User: The target is a Mycobacterium DUF732 domain-containing protein, possibly just one domain of it. Where does the nanobody sit?

Target: MFHFVTTIKGAAIALAVSGIAATALGNTASAHADESTYLSLVHSRDIAAPDPTLISLGYQVCADARAHTPKDNTVQTIDQQAQISDPIEAMFVYNAALINLCPGVQPGP

Starting nanobody: QVQLVESGGGLVQAGGSLRLSCAASGRPLSKYDVAWFRQAPGKEREFVAAVDTDGSTDYADSVKGRFTISRDNAKNTVFLQMNSLKPEDTAVYYCAAGLPGFNTRIIKLYDYWGQGTQVTVSS

Here is the predicted structure of the unmutated complex.
Amino acid sequence: MFHFVTTIKGAAIALAVSGIAATALGNTASAHADESTYLSLVHSRDIAAPDPTLISLGYQVCADARAHTPKDNTVQTIDQQAQISDPIEAMFVYNAALINLCPGVQPGP
Amino acid sequence: QVQLVESGGGLVQAGGSLRLSCAASGRPLSKYDVAWFRQAPGKEREFVAAVDTDGSTDYADSVKGRFTISRDNAKNTVFLQMNSLKPEDTAVYYCAAGLPGFNTRIIKLYDYWGQGTQVTVSS
Repeated sequence: MFHFVTTIKGAAIALAVSGIAATALGNTASAHADESTYLSLVHSRDIAAPDPTLISLGYQVCADARAHTPKDNTVQTIDQQAQISDPIEAMFVYNAALINLCPGVQPGP
Repeated sequence: QVQLVESGGGLVQAGGSLRLSCAASGRPLSKYDVAWFRQAPGKEREFVAAVDTDGSTDYADSVKGRFTISRDNAKNTVFLQMNSLKPEDTAVYYCAAGLPGFNTRIIKLYDYWGQGTQVTVSS
């Protein structure tokens, strides 16, 4: 059990093992999340939140957008949870997440 | 935060010219990428032209050489000079503003929109 938890860092990688996954590419071949580009963009801004918080909020954008949550509501969540004083910076985080973490997803209304 | 109002639309004969204006209030347009999009009847809204915060411009192929986008930050206004107009240019023209740092053609990243102004080009 614990020993497999250690290889669980690699067990998720077992996804890469199967050439069979290649035959199902059409179902999983949507745009891939690019966390490093997302973080690089957000780091170019004056935003002090730690990377784990920014990543969590970025995927919240994707989930909220898929659920048709209004963009302004998700921006407000980012503003509060990343402790951003300027709502423009929270909007920047939203846009950066949408393009880099879920590029096929439309923004919330 | 940013409110945009387009003006300058109207009816014009083919070969004529119009100048559209996009006046902003709330925040300085100098902080935003600004683009014009248009929507013809029965079509999706399409990119026309953009100017970024550095003054760099981009144009759809269908308007390149005929349309000129310009920004006057002192007047908080962006202009679209439209020359050699064709009936195919008939559309509602929308001004949009978005945060810089992204591709200026990506419509979904423009957060602020005007109401649109009708341009009709008669043959």

Advisor: On a helical surface including target Ile88, Met91, Phe92, Asn95 and Ile99, and on nearby loops. Numbering runs sequentially along each chain, without an antibody scheme. All structures and outcomes here are computed, with no laboratory measurement.

User: The first mutant combines T53R, I106A, K108Y and L109D. Binder Thr53 has no steady contact, Ile106 touches target Ile99, and Leu109 meets target Asn95 and Ile99. Binder Lys108 lies against target Leu98 and Pro107 and hydrogen-bonds to the Pro103 and Val105 backbone. Does predicted binding rise?

Advisor: No, predicted binding falls sharply, with no reliable pose. Losing those hydrogen bonds and putting charge beside target Ile99 are plausible causes.

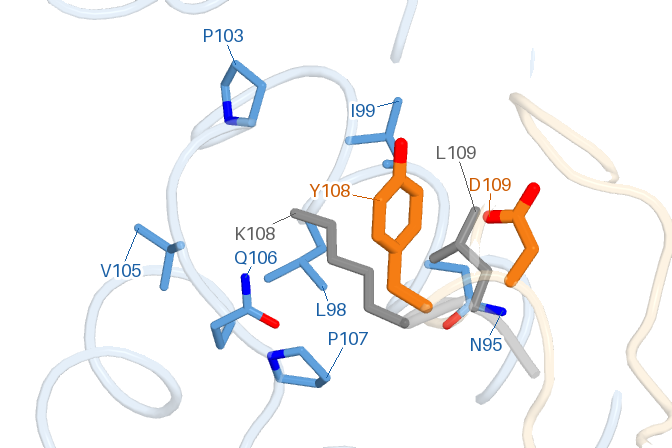
K108Y and L109D overlaid on the earlier pose near target Asn95, Leu98 and Ile99, with old side chains gray, new ones orange and target residues blue. The close-ups each come from a single predicted structure, whose polar contacts are dashed; the text counts only contacts that most of the models share.

User: Do Y32T and F102V strengthen modelled binding? Binder Tyr32 grazes target Ile88; binder Phe102 covers target Phe92, Asn95 and Ala96.

Advisor: No, modelled binding weakens greatly, and the placement is uncertain. Valine probably cannot fill the ring's space, though both substitutions may contribute.

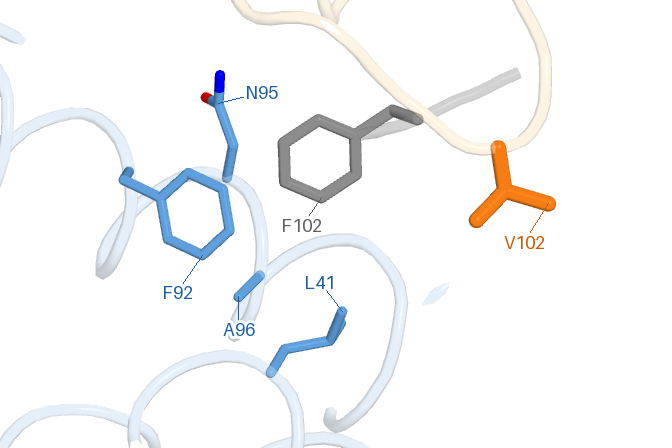
F102V overlaid near target Phe92, Asn95 and Ala96.

User: Next come L99K, P100D, K108N and Y112M. Binder Leu99 contacts target Ile88, Met91 and Phe92, Pro100 brushes target Phe92, Lys108 holds the target loop, and Tyr112 touches target Met91. Is computed binding raised, lowered or preserved?

Advisor: Lowered greatly in the prediction, without a dependable pose. Charges may suit this hydrophobic patch poorly, and asparagine lacks lysine's reach.

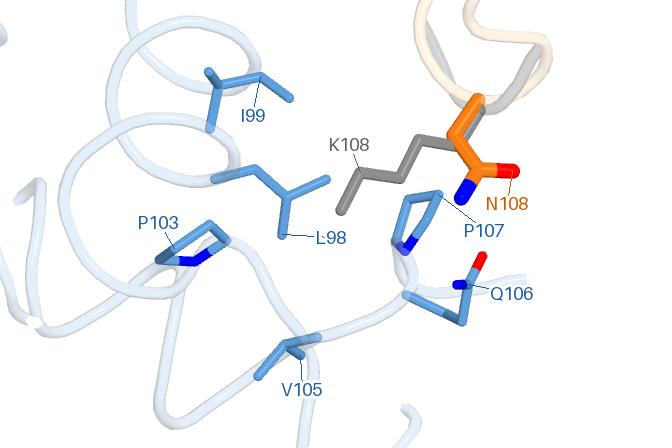
K108N overlaid near target Leu98, Pro103 and Val105.

User: How would you classify R27L, Y32W, P100W and L109I? Binder Arg27 salt-bridges target Asp86 and touches Ile88. Binder Tyr32 and Pro100 make glancing contacts, and Leu109 meets target Asn95 and Ile99.

Advisor: Strongly detrimental to predicted affinity, with no convincing complex. The tryptophans may crowd the interface, but no substitution is isolated.

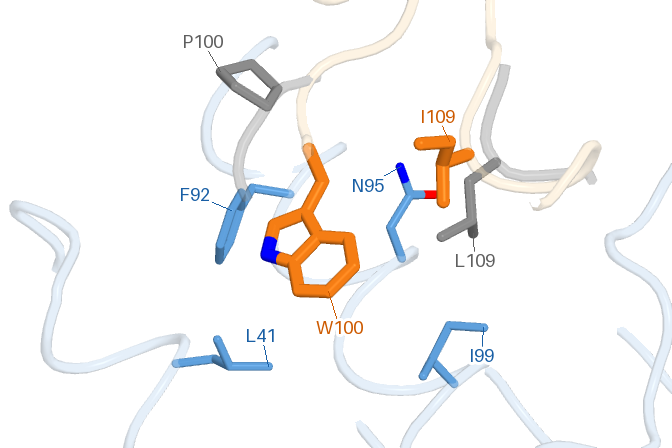
P100W and L109I overlaid near target Phe92, Asn95 and Ile99.

User: K31E and N103S replace binder residues without steady target contacts. Is weaker binding predicted?

Advisor: No, better binding is expected, and this mutant becomes the current lead. Neither new residue makes steady contact, so the contacts leave the gain unexplained.

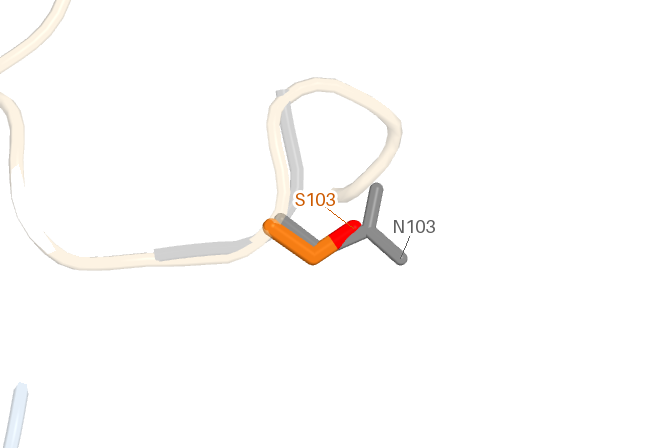
N103S, with no target residue close enough to draw.

User: Where do L109F and Y112F land against the current lead? Binder Leu109 meets target Asn95 and Ile99; binder Tyr112 now only skims target Met91.

Advisor: Far below it in the prediction. Binder Phe112 packs against target Met91, and Phe102 gains target Ile99, but Phe109 keeps only Ile99. Binder Ile106 loses that residue, while Lys108 loses target Leu98 and its Pro103 hydrogen bond. The larger ring at 109 may displace its neighbors.

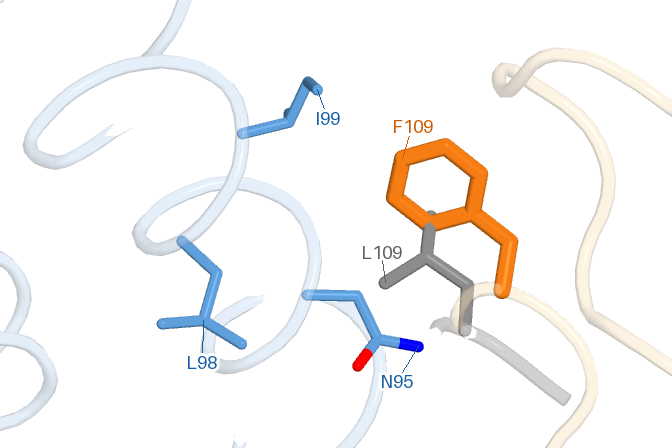
L109F beside target Asn95, Leu98 and Ile99.

User: Do L99R, P100L, D111T and Y112L raise predicted binding? Binder Leu99 covers the hydrophobic patch, Pro100 and Tyr112 graze it, and Asp111 salt-bridges target Lys71 and touches Met91.

Advisor: They don't; computed binding drops steeply, leaving no trustworthy pose. Removing the salt bridge and burying arginine could both hurt.

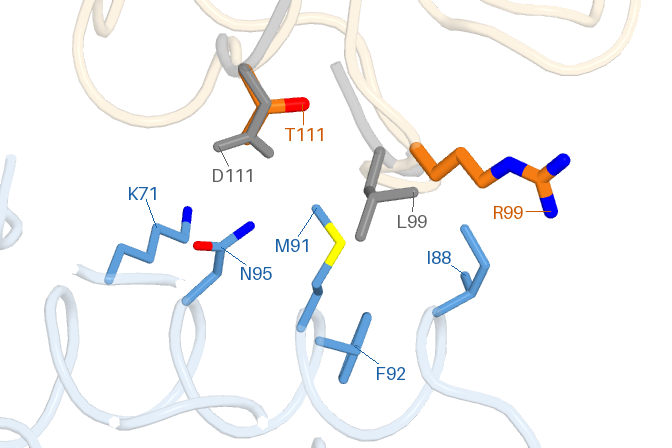
L99R and D111T overlaid near target Lys71, Met91 and Phe92.

User: Are R27I and G98I expected to bring stronger binding? Binder Arg27 now just brushes target Ile88, and Gly98 has no steady contact.

Advisor: Yes, predicted binding strengthens, making this the current lead. Binder Ile27 has no steady contact, and Ile98 grazes target Asn95. Binder Asp111 and the Leu109 backbone gain hydrogen bonds to that asparagine; binder Phe102 gains target Ile99, while Leu99 loses target Met91. Replacing flexible glycine may steady CDR3, the third binding loop.

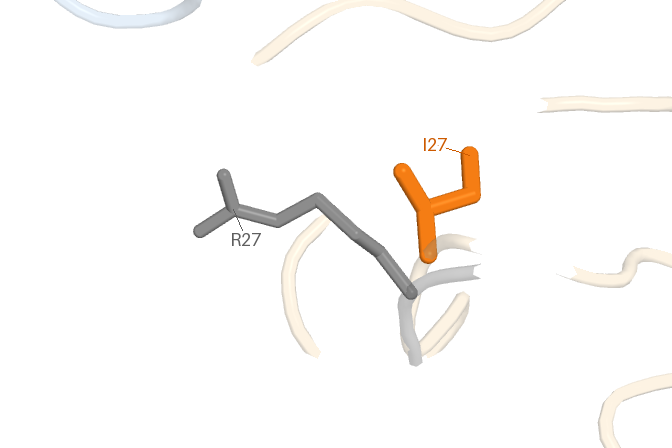
R27I with the old binder overlaid on the new pose and no target residue close enough to draw.

User: Binder Ser103 and Ile107 lack steady contacts. Do S103N and I107E raise, lower or preserve modelled binding?

Advisor: They lower predicted binding greatly. Neither replacement makes steady contact, so the interface offers no clear explanation.

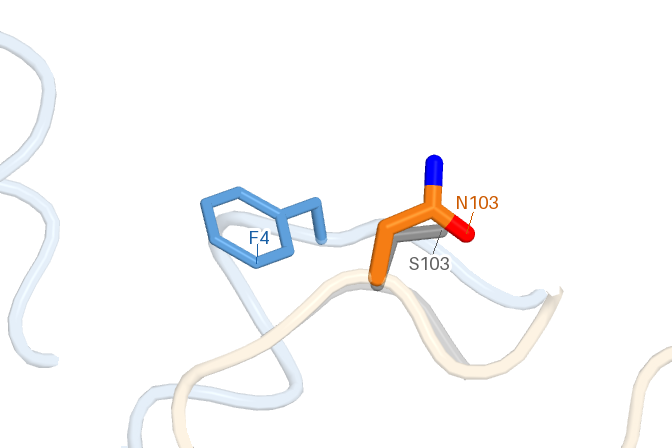
S103N near target Phe4, with the old binder overlaid on the new pose.

User: How would you classify I27R with I107E? Neither binder isoleucine steadily touches the target.

Advisor: About neutral in the prediction, so the current lead stays. Binder Arg27 regains target Asp86 and Ile88, while Glu107 makes no steady contact. The salt bridge might offset a cost from glutamate, or both may matter little.

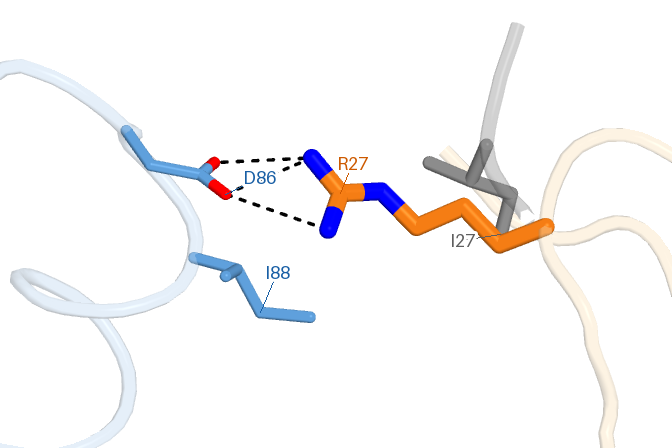
I27R beside target Asp86 and Ile88.

User: Is weaker binding expected with F102I and K108I? Binder Phe102 spans target Phe92, Asn95, Ala96 and Ile99; binder Lys108 bonds to the target loop's backbone.

Advisor: Yes, much weaker binding is expected. The pose shifts, binder Ile102 misses target Ile99, and binder Tyr32 loses target Ile88. Binder Ile108 touches target Gln106 and Pro107, but its side chain cannot hydrogen-bond. Lost reach and bonding probably both count.

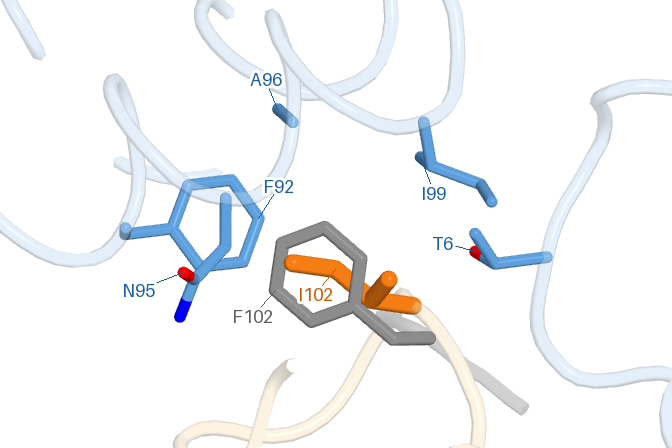
F102I near target Phe92, Asn95, Ala96 and Ile99, with the old binder overlaid on the new pose.

User: Where do P100V and G101Q land? Binder Pro100 and Gly101 lightly touch target Phe92 and Leu41, respectively.

Advisor: Far below the current lead, with the predicted placement unresolved. Proline and glycine have unusual backbone preferences, which may shape this loop.

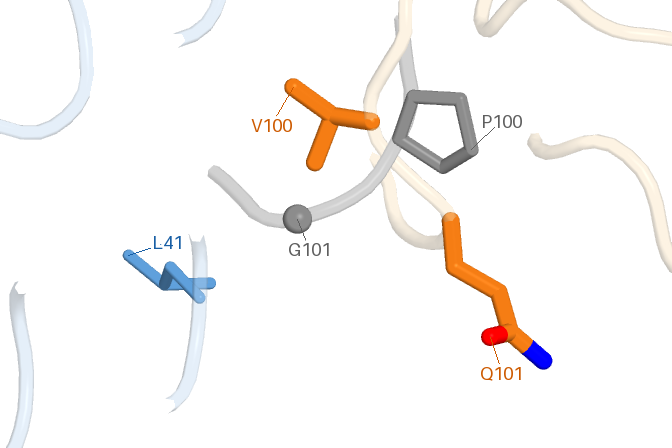
P100V and G101Q overlaid near target Leu41.

User: Do G101I and K108F raise computed binding? Binder Gly101 skims target Leu41, and Lys108 bonds to target Pro103 and Val105.

Advisor: No, modelled binding falls heavily, and no clear pose emerges. Isoleucine may strain the loop, and phenylalanine cannot supply lysine's hydrogen bonds.

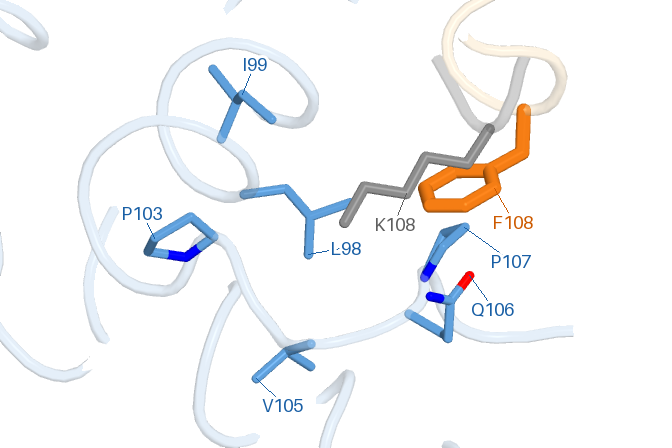
K108F overlaid near target Pro103, Val105 and Pro107.

User: Do Y32D, I107Y, K108Y and D111F strengthen predicted binding? Binder Tyr32 rests on target Ile88, Ile107 lacks steady contact, Lys108 holds the target loop, and Asp111 engages target Lys71, Met91 and Asn95.

Advisor: No, predicted binding is far weaker, with no credible pose. Replacing two charged anchors with rings is a likely contributor.

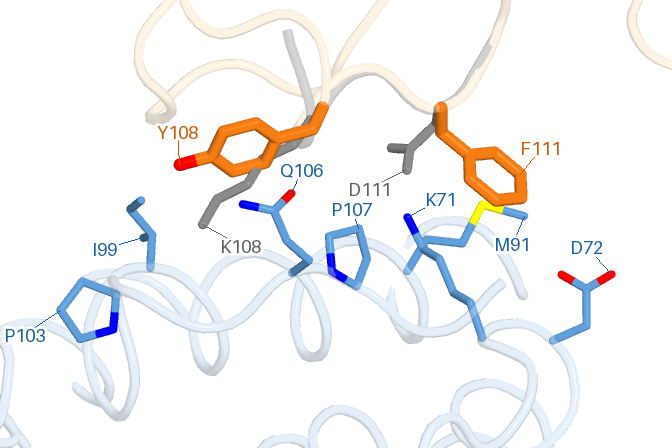
K108Y and D111F overlaid near target Lys71, Met91 and Pro103.

User: Do I27R, Y32F, I98F and S103N raise, lower or preserve modelled binding? Binder Ile27 and Ser103 lack steady contacts, Tyr32 rests on target Ile88, and Ile98 grazes target Asn95.

Advisor: They raise predicted binding greatly, giving a new current lead. Binder Phe98 packs against target Met91, Phe92 and Asn95, Phe32 keeps target Ile88, and Arg27 recovers target Asp86 and Ile88. Binder Asn103 makes no steady contact, and Ile106 loses target Ile99. Fuller hydrophobic coverage plausibly helps, though credit cannot be divided. Evidently S103N is tolerable in this combination.

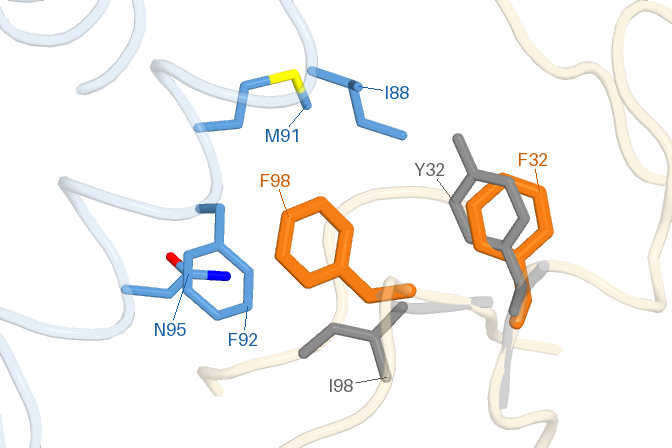
I98F and Y32F beside target Ile88, Met91, Phe92 and Asn95.

User: How would you classify D111Y with Y112G? Binder Asp111 engages target Lys71, Met91 and Asn95; binder Tyr112 covers target Ile88 and Met91.

Advisor: Strongly detrimental in the prediction, with the pose left in doubt. Losing both a salt bridge and a packing ring probably explains it.

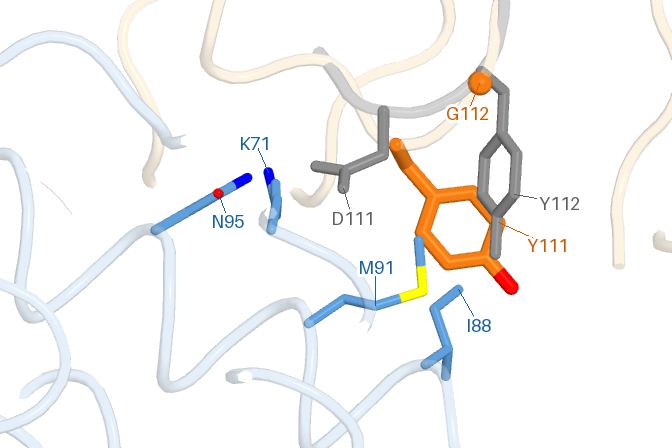
D111Y and Y112G overlaid near target Lys71, Ile88, Met91 and Asn95.

User: Is weaker binding predicted with L99V and P100R? Binder Leu99 contacts target Arg45, Ile88 and Phe92; binder Pro100 brushes target Phe92.

Advisor: Yes, far weaker binding is expected, without a settled pose. Valine may reach too little of the patch, and losing proline may reshape the loop.

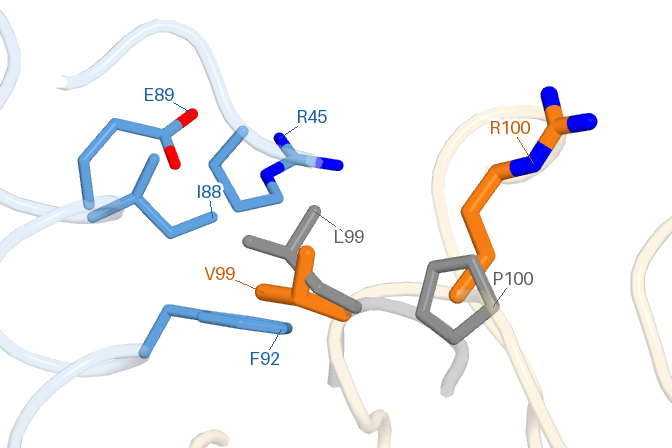
L99V and P100R overlaid near target Arg45, Ile88 and Phe92.

User: Which design is best overall, and what does this target want?

Advisor: The mutant with Phe98, whose net substitutions are K31E, Y32F and G98F. It is predicted to bind far better than the start, with a confidently modelled interface.

Final nanobody: QVQLVESGGGLVQAGGSLRLSCAASGRPLSEFDVAWFRQAPGKEREFVAAVDTDGSTDYADSVKGRFTISRDNAKNTVFLQMNSLKPEDTAVYYCAAFLPGFNTRIIKLYDYWGQGTQVTVSS

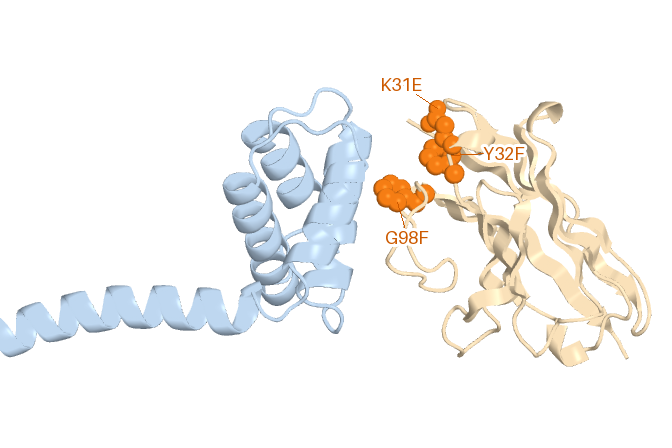
The whole final complex, with the target pale blue, the binder pale orange and side chains differing from the start as orange spheres.

The predictions favor hydrophobic coverage of the target's helical face, from Ile88 to Ile99. The binder supplies it with aromatic rings at 32, 98, 102 and 112 and leucines at 99 and 109. Around these, binder Lys108 bonds to the target loop's backbone, Asp111 pairs with target Lys71 and Asn95, and Arg27 pairs with target Asp86, although that last bridge appears dispensable.

They disfavor charges at binder positions 99 and 109, smaller side chains at 102, and replacing Pro100, Gly101, Lys108 or Asp111. Every mutant combines substitutions, so these single-position preferences remain inferences.